Nanobody variants against the HlyB peptidase domain

How can a binder cover exposed hydrophobic side chains while also satisfying the polar groups scattered among them? That is the problem posed by this site on the peptidase C39 domain of HlyB, the alpha-hemolysin translocation ATP-binding protein of Escherichia coli O157:H7.

Target sequence: MMSKCSSHNSLYALILLAQYHNITVNAETIRHQYNTHTQDFGVTEWLLAAKSIGLKAKYVEKHFSRLSIISLPALIWRDDGKHYILSRITKDSSRYLVYDPEQHQSLTFSRDEFEKLYQGKVILV

Starting nanobody: QLQLVESGGGLVQAGGSMRLSCAASRNINLFVMGWHRQAPGKQRELVAKIIYDMTLYADSVKGRFTISRDNTKNTVYLQMNSLKVEDTAVYYCAAQEILDIDEYWGQGTQVTVSS

Predicted structure:
Amino acid sequence: MMSKCSSHNSLYALILLAQYHNITVNAETIRHQYNTHTQDFGVTEWLLAAKSIGLKAKYVEKHFSRLSIISLPALIWRDDGKHYILSRITKDSSRYLVYDPEQHQSLTFSRDEFEKLYQGKVILV
Amino acid sequence: QLQLVESGGGLVQAGGSMRLSCAASRNINLFVMGWHRQAPGKQRELVAKIIYDMTLYADSVKGRFTISRDNTKNTVYLQMNSLKVEDTAVYYCAAQEILDIDEYWGQGTQVTVSS
């Protein structure tokens, strides 16, 4: 059932990060290009999609203890294969602000909560 | 600082339609814009959100309400069709800057649906 399976989370994250970096994005063209894609993007697919719209992106693997030093906002993978945009970490690393592109909503996680969902995969943009 | 002003509320018969407007004091491209409502004796609840052309609706309004935006006027709309008495509430426009937690709220507009 293709119309009920979509890459909304991956595509929304791409569009938001591009717009955040002042890259003009034709959202209708992108949705049309991926309208039959039924799975969330993996690293390679996301990097190719970013390249196609001119968003400079780099994949890195970062241990949880090293997240406080990366440039934000950044794309991260959840344990279910979907994405969050990690937007802020407090100076004491006690709180993690993420954006859920599917719910159009910011969420705050404690350190322990975020560590459980964090998979080590990051795209820097 | 972002200021939001709602308009378009009032009295409407059940089954009718109404359009709410929310005018923003500046550019809204980097904001998640939304409508919330609060019925008497109830907690405020989400109705709809929009960022760019990506929309999200509460289950109770899907198929009846449509959120849209006009970036040239810095305005967000809520088209409400097939209105029910249960839709009676104060409707609030809200904005959250993307990748941040700060929120901005309008003062609300009353929508009353009579049977």
């Amino acid at each position: 059932m293709m119309s009920k399976c979509s890459s909304h989370n991956s595509l929304y994250a791409l569009i938001l990060l591009a717009q955040y970096h002042n890259i003009t994005v034709n959202a209708e063209t992108i949705r049309h290009q991926y309208n039959t894609h039924t799975q969330d993007f993996g690293v390679t697919e996301w990097l190719l999609a970013a390249k196609s719209i001119g968003l400079k992106a780099k994949y890195v693997e970062k241990h949880f203890s090293r997240l406080s030093i990366i440039s934000l906002p950044a794309l991260i993978w959840r344990d279910d294969g979907k994405h969050y945009i990690l937007s802020r970490i407090t100076k004491d690393s006690s709180r993690y602000l993420v954006y859920d592109p599917e719910q159009h909503q910011s969420l705050t996680f404690s350190r322990d909560e975020f560590e459980k969902l964090y998979q080590g995969k990051v795209i820097l943009v | 600082q972002l200021q939001l002003v709602e308009s378009g509320g009032g009295l409407v018969q059940a089954g009718g339609s109404m359009r709410l407007s929310c005018a923003a004091s500046r550019n809204i491209n980097l904001f998640v814009m939304g409508w919330h409502r609060q019925a008497p004796g109830k907690q405020r609840e989400l109705v709809a959100k929009i960022i760019y052309d990506m929309t999200l609706y509460a289950d109770s309004v899907k198929g009846r309400f449509t959120i849209s935006r006009d970036n040239t006027k810095n305005t967000v709309y809520l088209q409400m069709n097939s209105l029910k008495v249960e839709d009676t509430a104060v409707y609030y426009c809200a904005a959250q800057e993307i990748l941040d937690i700060d929120e901005y709220w309008g003062q609300g507009t009353q929508v009353t649906v009579s049977s």

All structures are computed, and each change in binding is a model's prediction, not a measurement. Residues are numbered sequentially along each chain, not by an antibody scheme. Each variant is made from the incumbent, the best design so far.

1. Does I98V, in CDR3, reduce affinity for the target? No, predicted affinity stays about the same. The smaller valine keeps isoleucine's contact with target L16, and adds packing on target Y99 and a backbone hydrogen bond to target S106. Elsewhere, contacts around target Q19 are both gained and lost, so the changes may cancel. The starting design remains the incumbent.

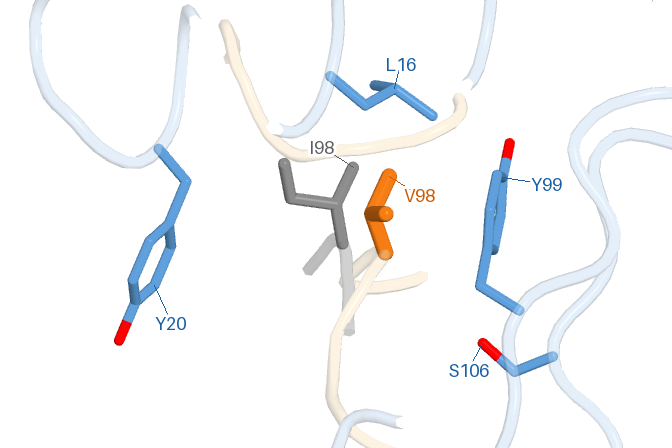
I98V near target L16, Y20, Y99 and S106, with the old side chain gray, the new one orange and target residues blue. These views use one predicted model apiece and draw its polar contacts as dashes; some don't hold up in repeat predictions, and the text doesn't count them.

2. Would the I98L variant bind more weakly than the incumbent, or more strongly? Far more strongly, the model predicts. Leucine still rests against target L16 and also reaches target Y99, while binder M54 gains contact with the same L16. Since the two side chains are equal in size, leucine's branching farther from the backbone probably gives a better fit. I98L is carried forward.

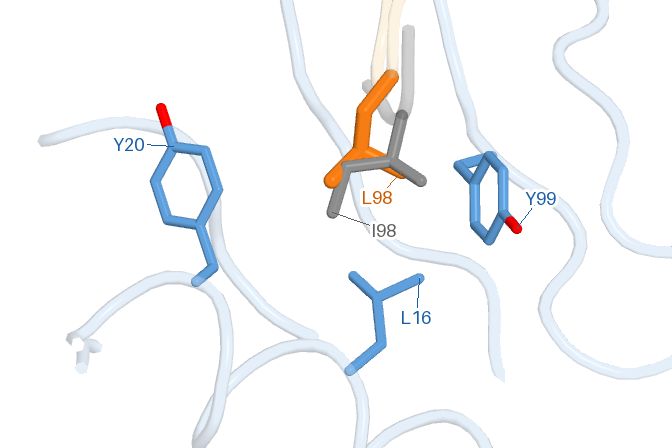
I98L beside target L16, Y20 and Y99.

3. In which direction does D100Y, in CDR3, shift affinity? Downward, by prediction. Aspartate forms a salt bridge with target R88, whereas tyrosine packs against that arginine and hydrogen-bonds to it. The backbone bond to target S106 survives, but binder I101 leaves target L97. Losing the charge pair may cost more than the ring repays here, and the edit is set aside.

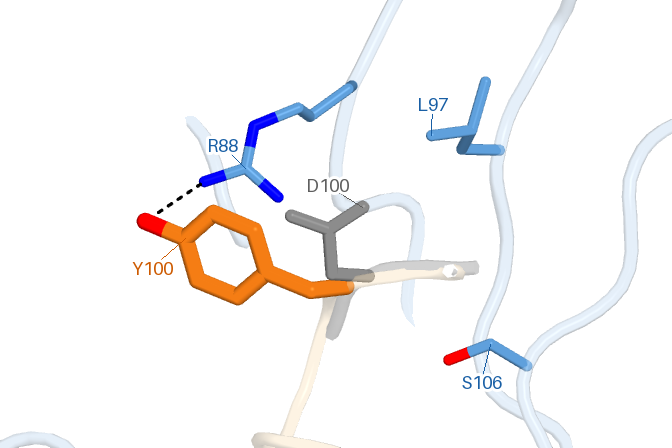
D100Y with target R88, L97 and S106.

4. Is Y52H, in CDR2, an improvement or a regression? A regression in predicted binding. Tyrosine lies against L16 and Q19 on a target helix. Histidine instead touches target I15 and hydrogen-bonds to target Q19 and the V25 backbone, while binder D53 and M54 each lose a contact. The new polar bonds apparently cannot replace the larger ring's packing, so tyrosine stays.

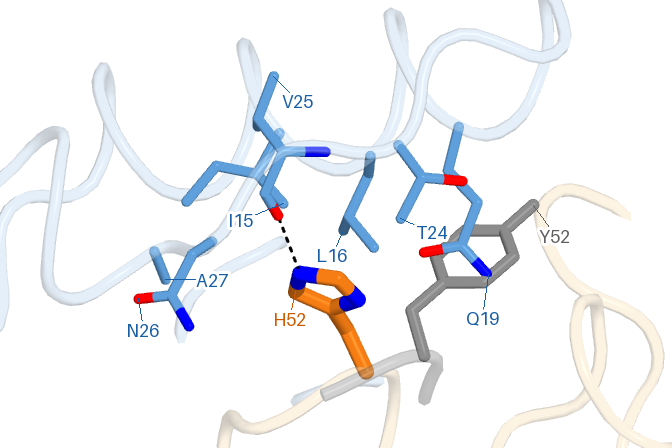
Y52H among target I15, L16, Q19, V25 and A27.

5. Does L99F/D100Y/E103Y, all in CDR3, reduce affinity? No, it raises the predicted affinity. Binder F99 keeps leucine's packing on target Y20, P73, S87 and Y99, adds target L16 and I85, and moves its backbone hydrogen bond from target S87 to S106. Binder Y100 gives up the salt bridge to target R88 and only grazes target S106. Binder Y103 brushes target Q105, where glutamate had no lasting contact. Fuller occupation of the hydrophobic patch by phenylalanine is a plausible cause, but no variant isolates it. All three edits are carried forward.

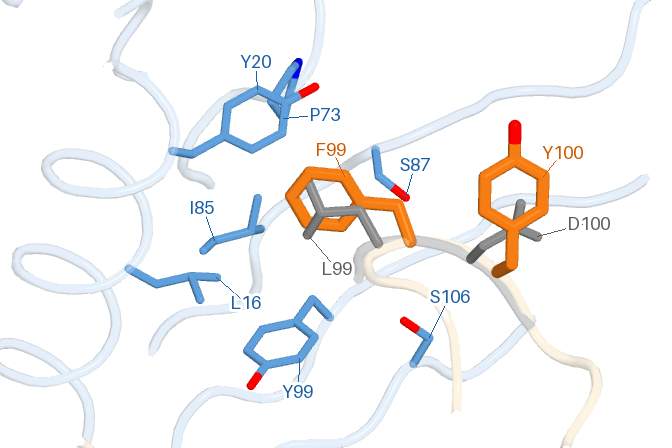
L99F and D100Y with target L16, Y20, P73, I85, S87, Y99 and S106.

6. Would L30N, in CDR1, make binding weaker or stronger? Slightly stronger, by prediction. Leucine only skims target Y20, and asparagine makes no persistent contact. Elsewhere, binder I51 gains target L16, and binder Y100 regains its backbone bond to target S106, so the small benefit may be indirect. L30N joins the incumbent.

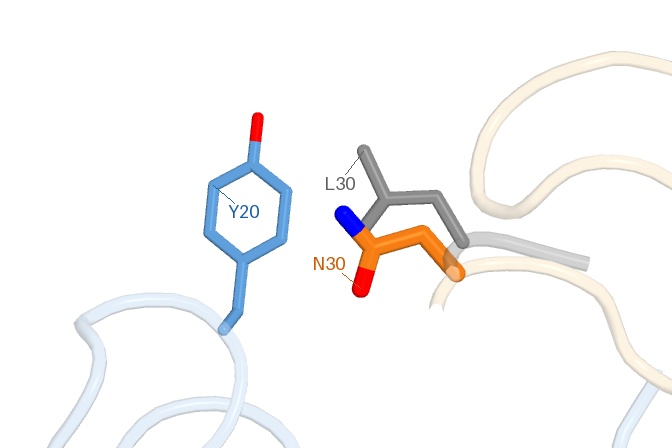
L30N near target Y20.

7. Which way does Y52L move affinity? Sharply downward, in the model. Leucine keeps tyrosine's contact with target Q19 but misses target L16. Binder D53 also loses its hydrogen bonds to target Q19 and A27, and binder F99 loses target L16. Hydrophobicity alone seems insufficient at this position, and the incumbent stands.

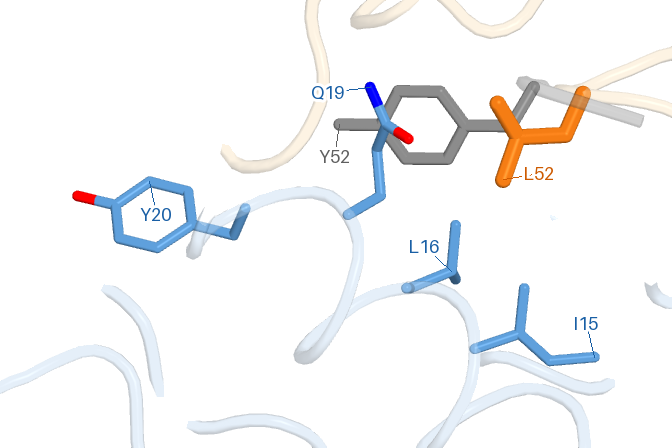
Y52L beside target I15, L16, Q19 and Y20.

8. Is Y52H/L56Y/Y100S an improvement or a regression? A large regression in predicted binding. Binder H52 trades target L16 for I15 and hydrogen-bonds to target Q19. In the same loop, Y56 loses leucine's packing on target Q103. Binder S100 keeps the backbone bond to target S106 but no longer covers target R88. Y52H has already done harm alone, though the loss here cannot be divided among the edits. None is kept.

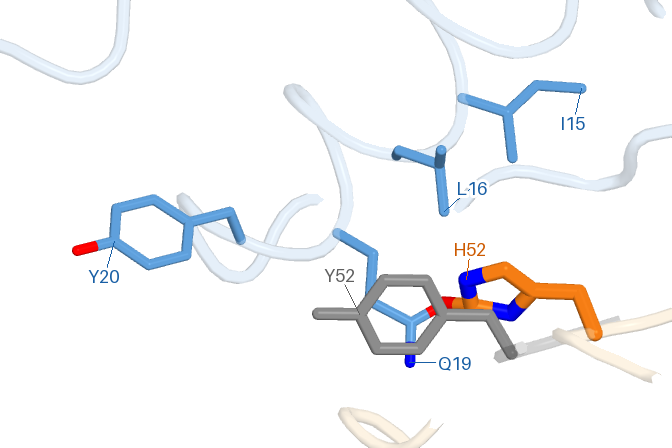
Y52H with target I15, L16, Q19 and Y20.

9. Does Y52V reduce affinity? Yes, predicted affinity falls steeply. Valine touches target I15 in place of L16 and Q19, and binder D53 again loses both hydrogen bonds. With histidine plainly worse and both aliphatic residues far worse, the target helix appears to prefer a broad aromatic ring. Tyrosine is retained.

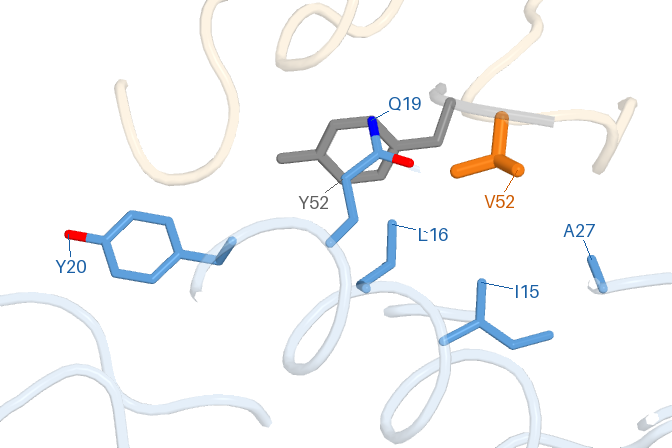
Y52V among target I15, L16, Q19, Y20 and A27.

10. Would Q96H, in CDR3, weaken or strengthen binding? Probably neither, as the predictions are roughly equal. Glutamine lies against target S106 and hydrogen-bonds to its backbone, while histidine rests on neighbouring target Q105. That bond seems dispensable, and the incumbent is unchanged.

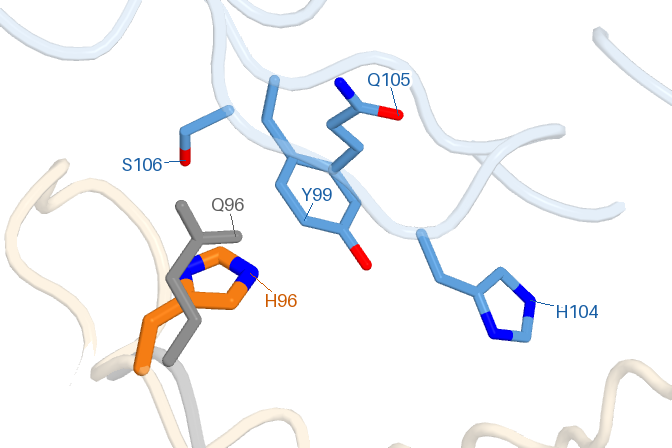
Q96H with target Y99, H104, Q105 and S106.

11. In which direction does D53E, in CDR2, shift affinity? Downward, the model suggests. Aspartate nestles against target A27 and hydrogen-bonds to its backbone and to target Q19. Glutamate makes only glancing contact with target V25 and A27. The charge is the same, so the extra methylene probably carries the carboxylate past its partners. Aspartate stays.

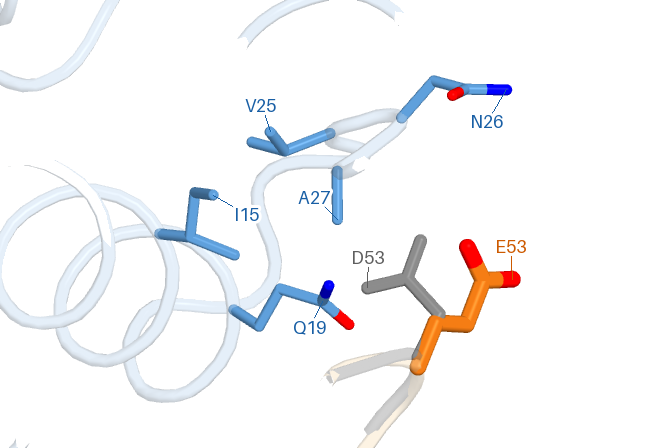
D53E near target Q19, V25, N26 and A27.

12. Is V32N, in CDR1, an improvement or a regression? A large predicted regression. Valine sits against the rings of target Y99 and H104. With asparagine, the model cannot place the binder reliably, so there are no new contacts to interpret. A polar amide may be costly to bury there, and the edit is dropped.

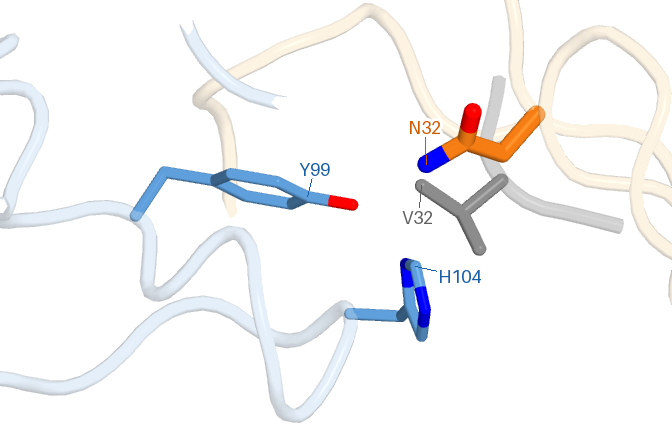
V32N with target Y99 and H104.

13. Does V32L reduce affinity? Yes, it is expected to. Leucine holds on to target H104 but loses target Y99, and binder I51 parts from that H104. Taken with the asparagine result, this suggests a space suited to a side chain both small and nonpolar. Valine stays.

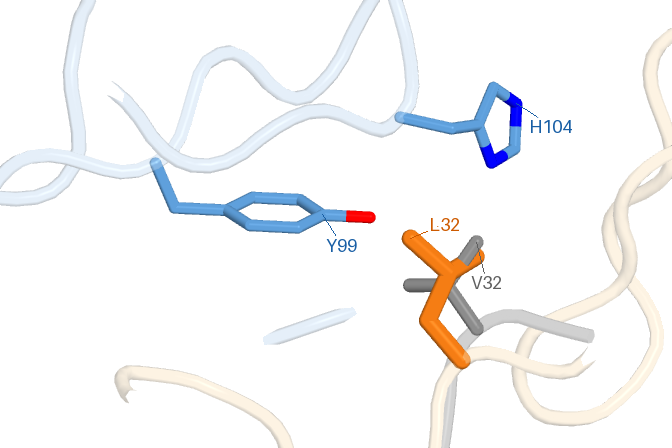
V32L beside target Y99 and H104.

14. Would I101L, in CDR3, give weaker or stronger binding? Neither, as modelled binding is about equal. Both isomers cover L97, S106, L107 and T108 on the target's strands, although a few contacts lapse elsewhere. This surface seems to tolerate either branching pattern, and the incumbent keeps isoleucine.

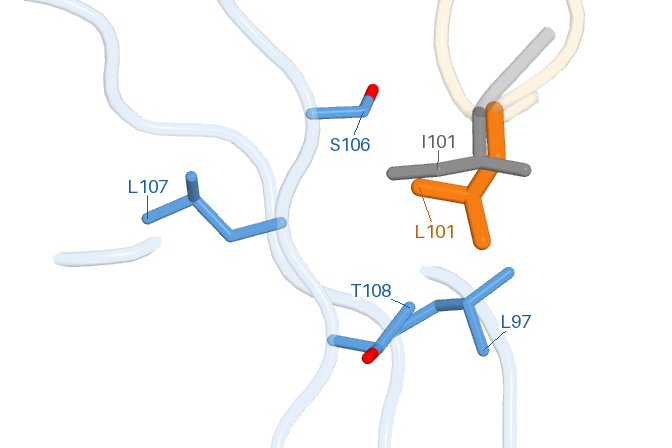
I101L with target L97, S106, L107 and T108.

15. Which way does K49H, in CDR2, move affinity? Predicted affinity drops. Lysine hydrogen-bonds to the backbone of target Q103 and H104 and lies against the latter. Histidine keeps only the packing, and binder V32 loses target H104. The missing bonds or an awkwardly placed ring could be responsible. The edit is not kept.

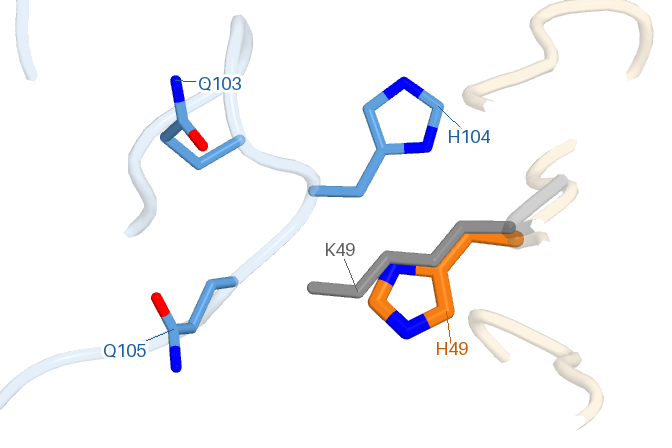
K49H near target Q103, H104 and Q105.

16. Is K49S an improvement or a regression? Neither, since predicted binding is on par. Serine also gives up lysine's bonds to the target backbone, but it both touches and hydrogen-bonds to target H104, and binder K62 gains a bond to target S3. A hydrogen bond from position 49 may therefore matter more than positive charge. The incumbent stands.

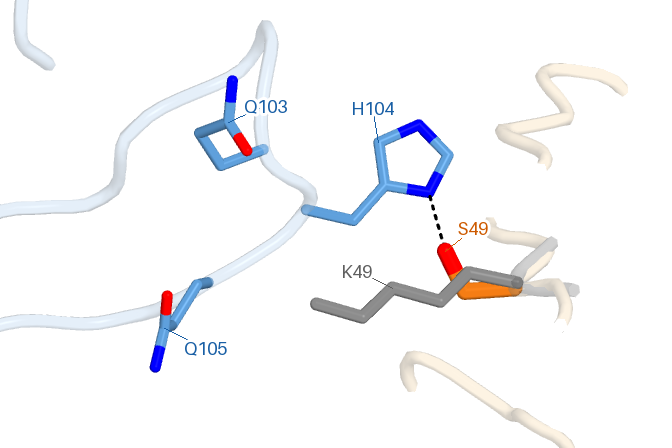
K49S near target Q103, H104 and Q105.

The best design overall is variant 6, which carries L30N/I98L/L99F/D100Y/E103Y. Its interface is modelled with confidence, and its predicted binding is far better than that of the start.

Final sequence: QLQLVESGGGLVQAGGSMRLSCAASRNINNFVMGWHRQAPGKQRELVAKIIYDMTLYADSVKGRFTISRDNTKNTVYLQMNSLKVEDTAVYYCAAQELFYIDYYWGQGTQVTVSS

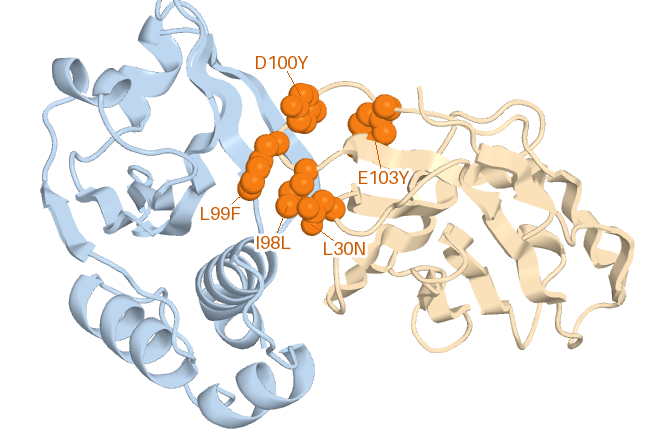
The final complex, with the target pale blue, the binder pale orange and side chains that differ from the start as orange spheres.

What does this target want from a binder? The predictions favor a hydrophobic CDR3: leucine at 98 against target L16, Y20 and Y99, and isoleucine or leucine at 101 on the target's strands. Phenylalanine at 99, reaching from the target helix to I85 and S87, is favored in combination with tyrosines at 100 and 103, although D100Y alone is unfavorable.

Around that core, they favor compact valine at binder position 32, tyrosine at 52 against target L16 and Q19, short aspartate at 53 bonding to target Q19 and A27, and a hydrogen-bonding lysine or serine at 49 beside target H104. Position 96 accepts glutamine or histidine. The substitutions to avoid, by these predictions, are asparagine or leucine at 32, histidine at 49, a smaller ring or an aliphatic chain at 52, and a longer acid at 53.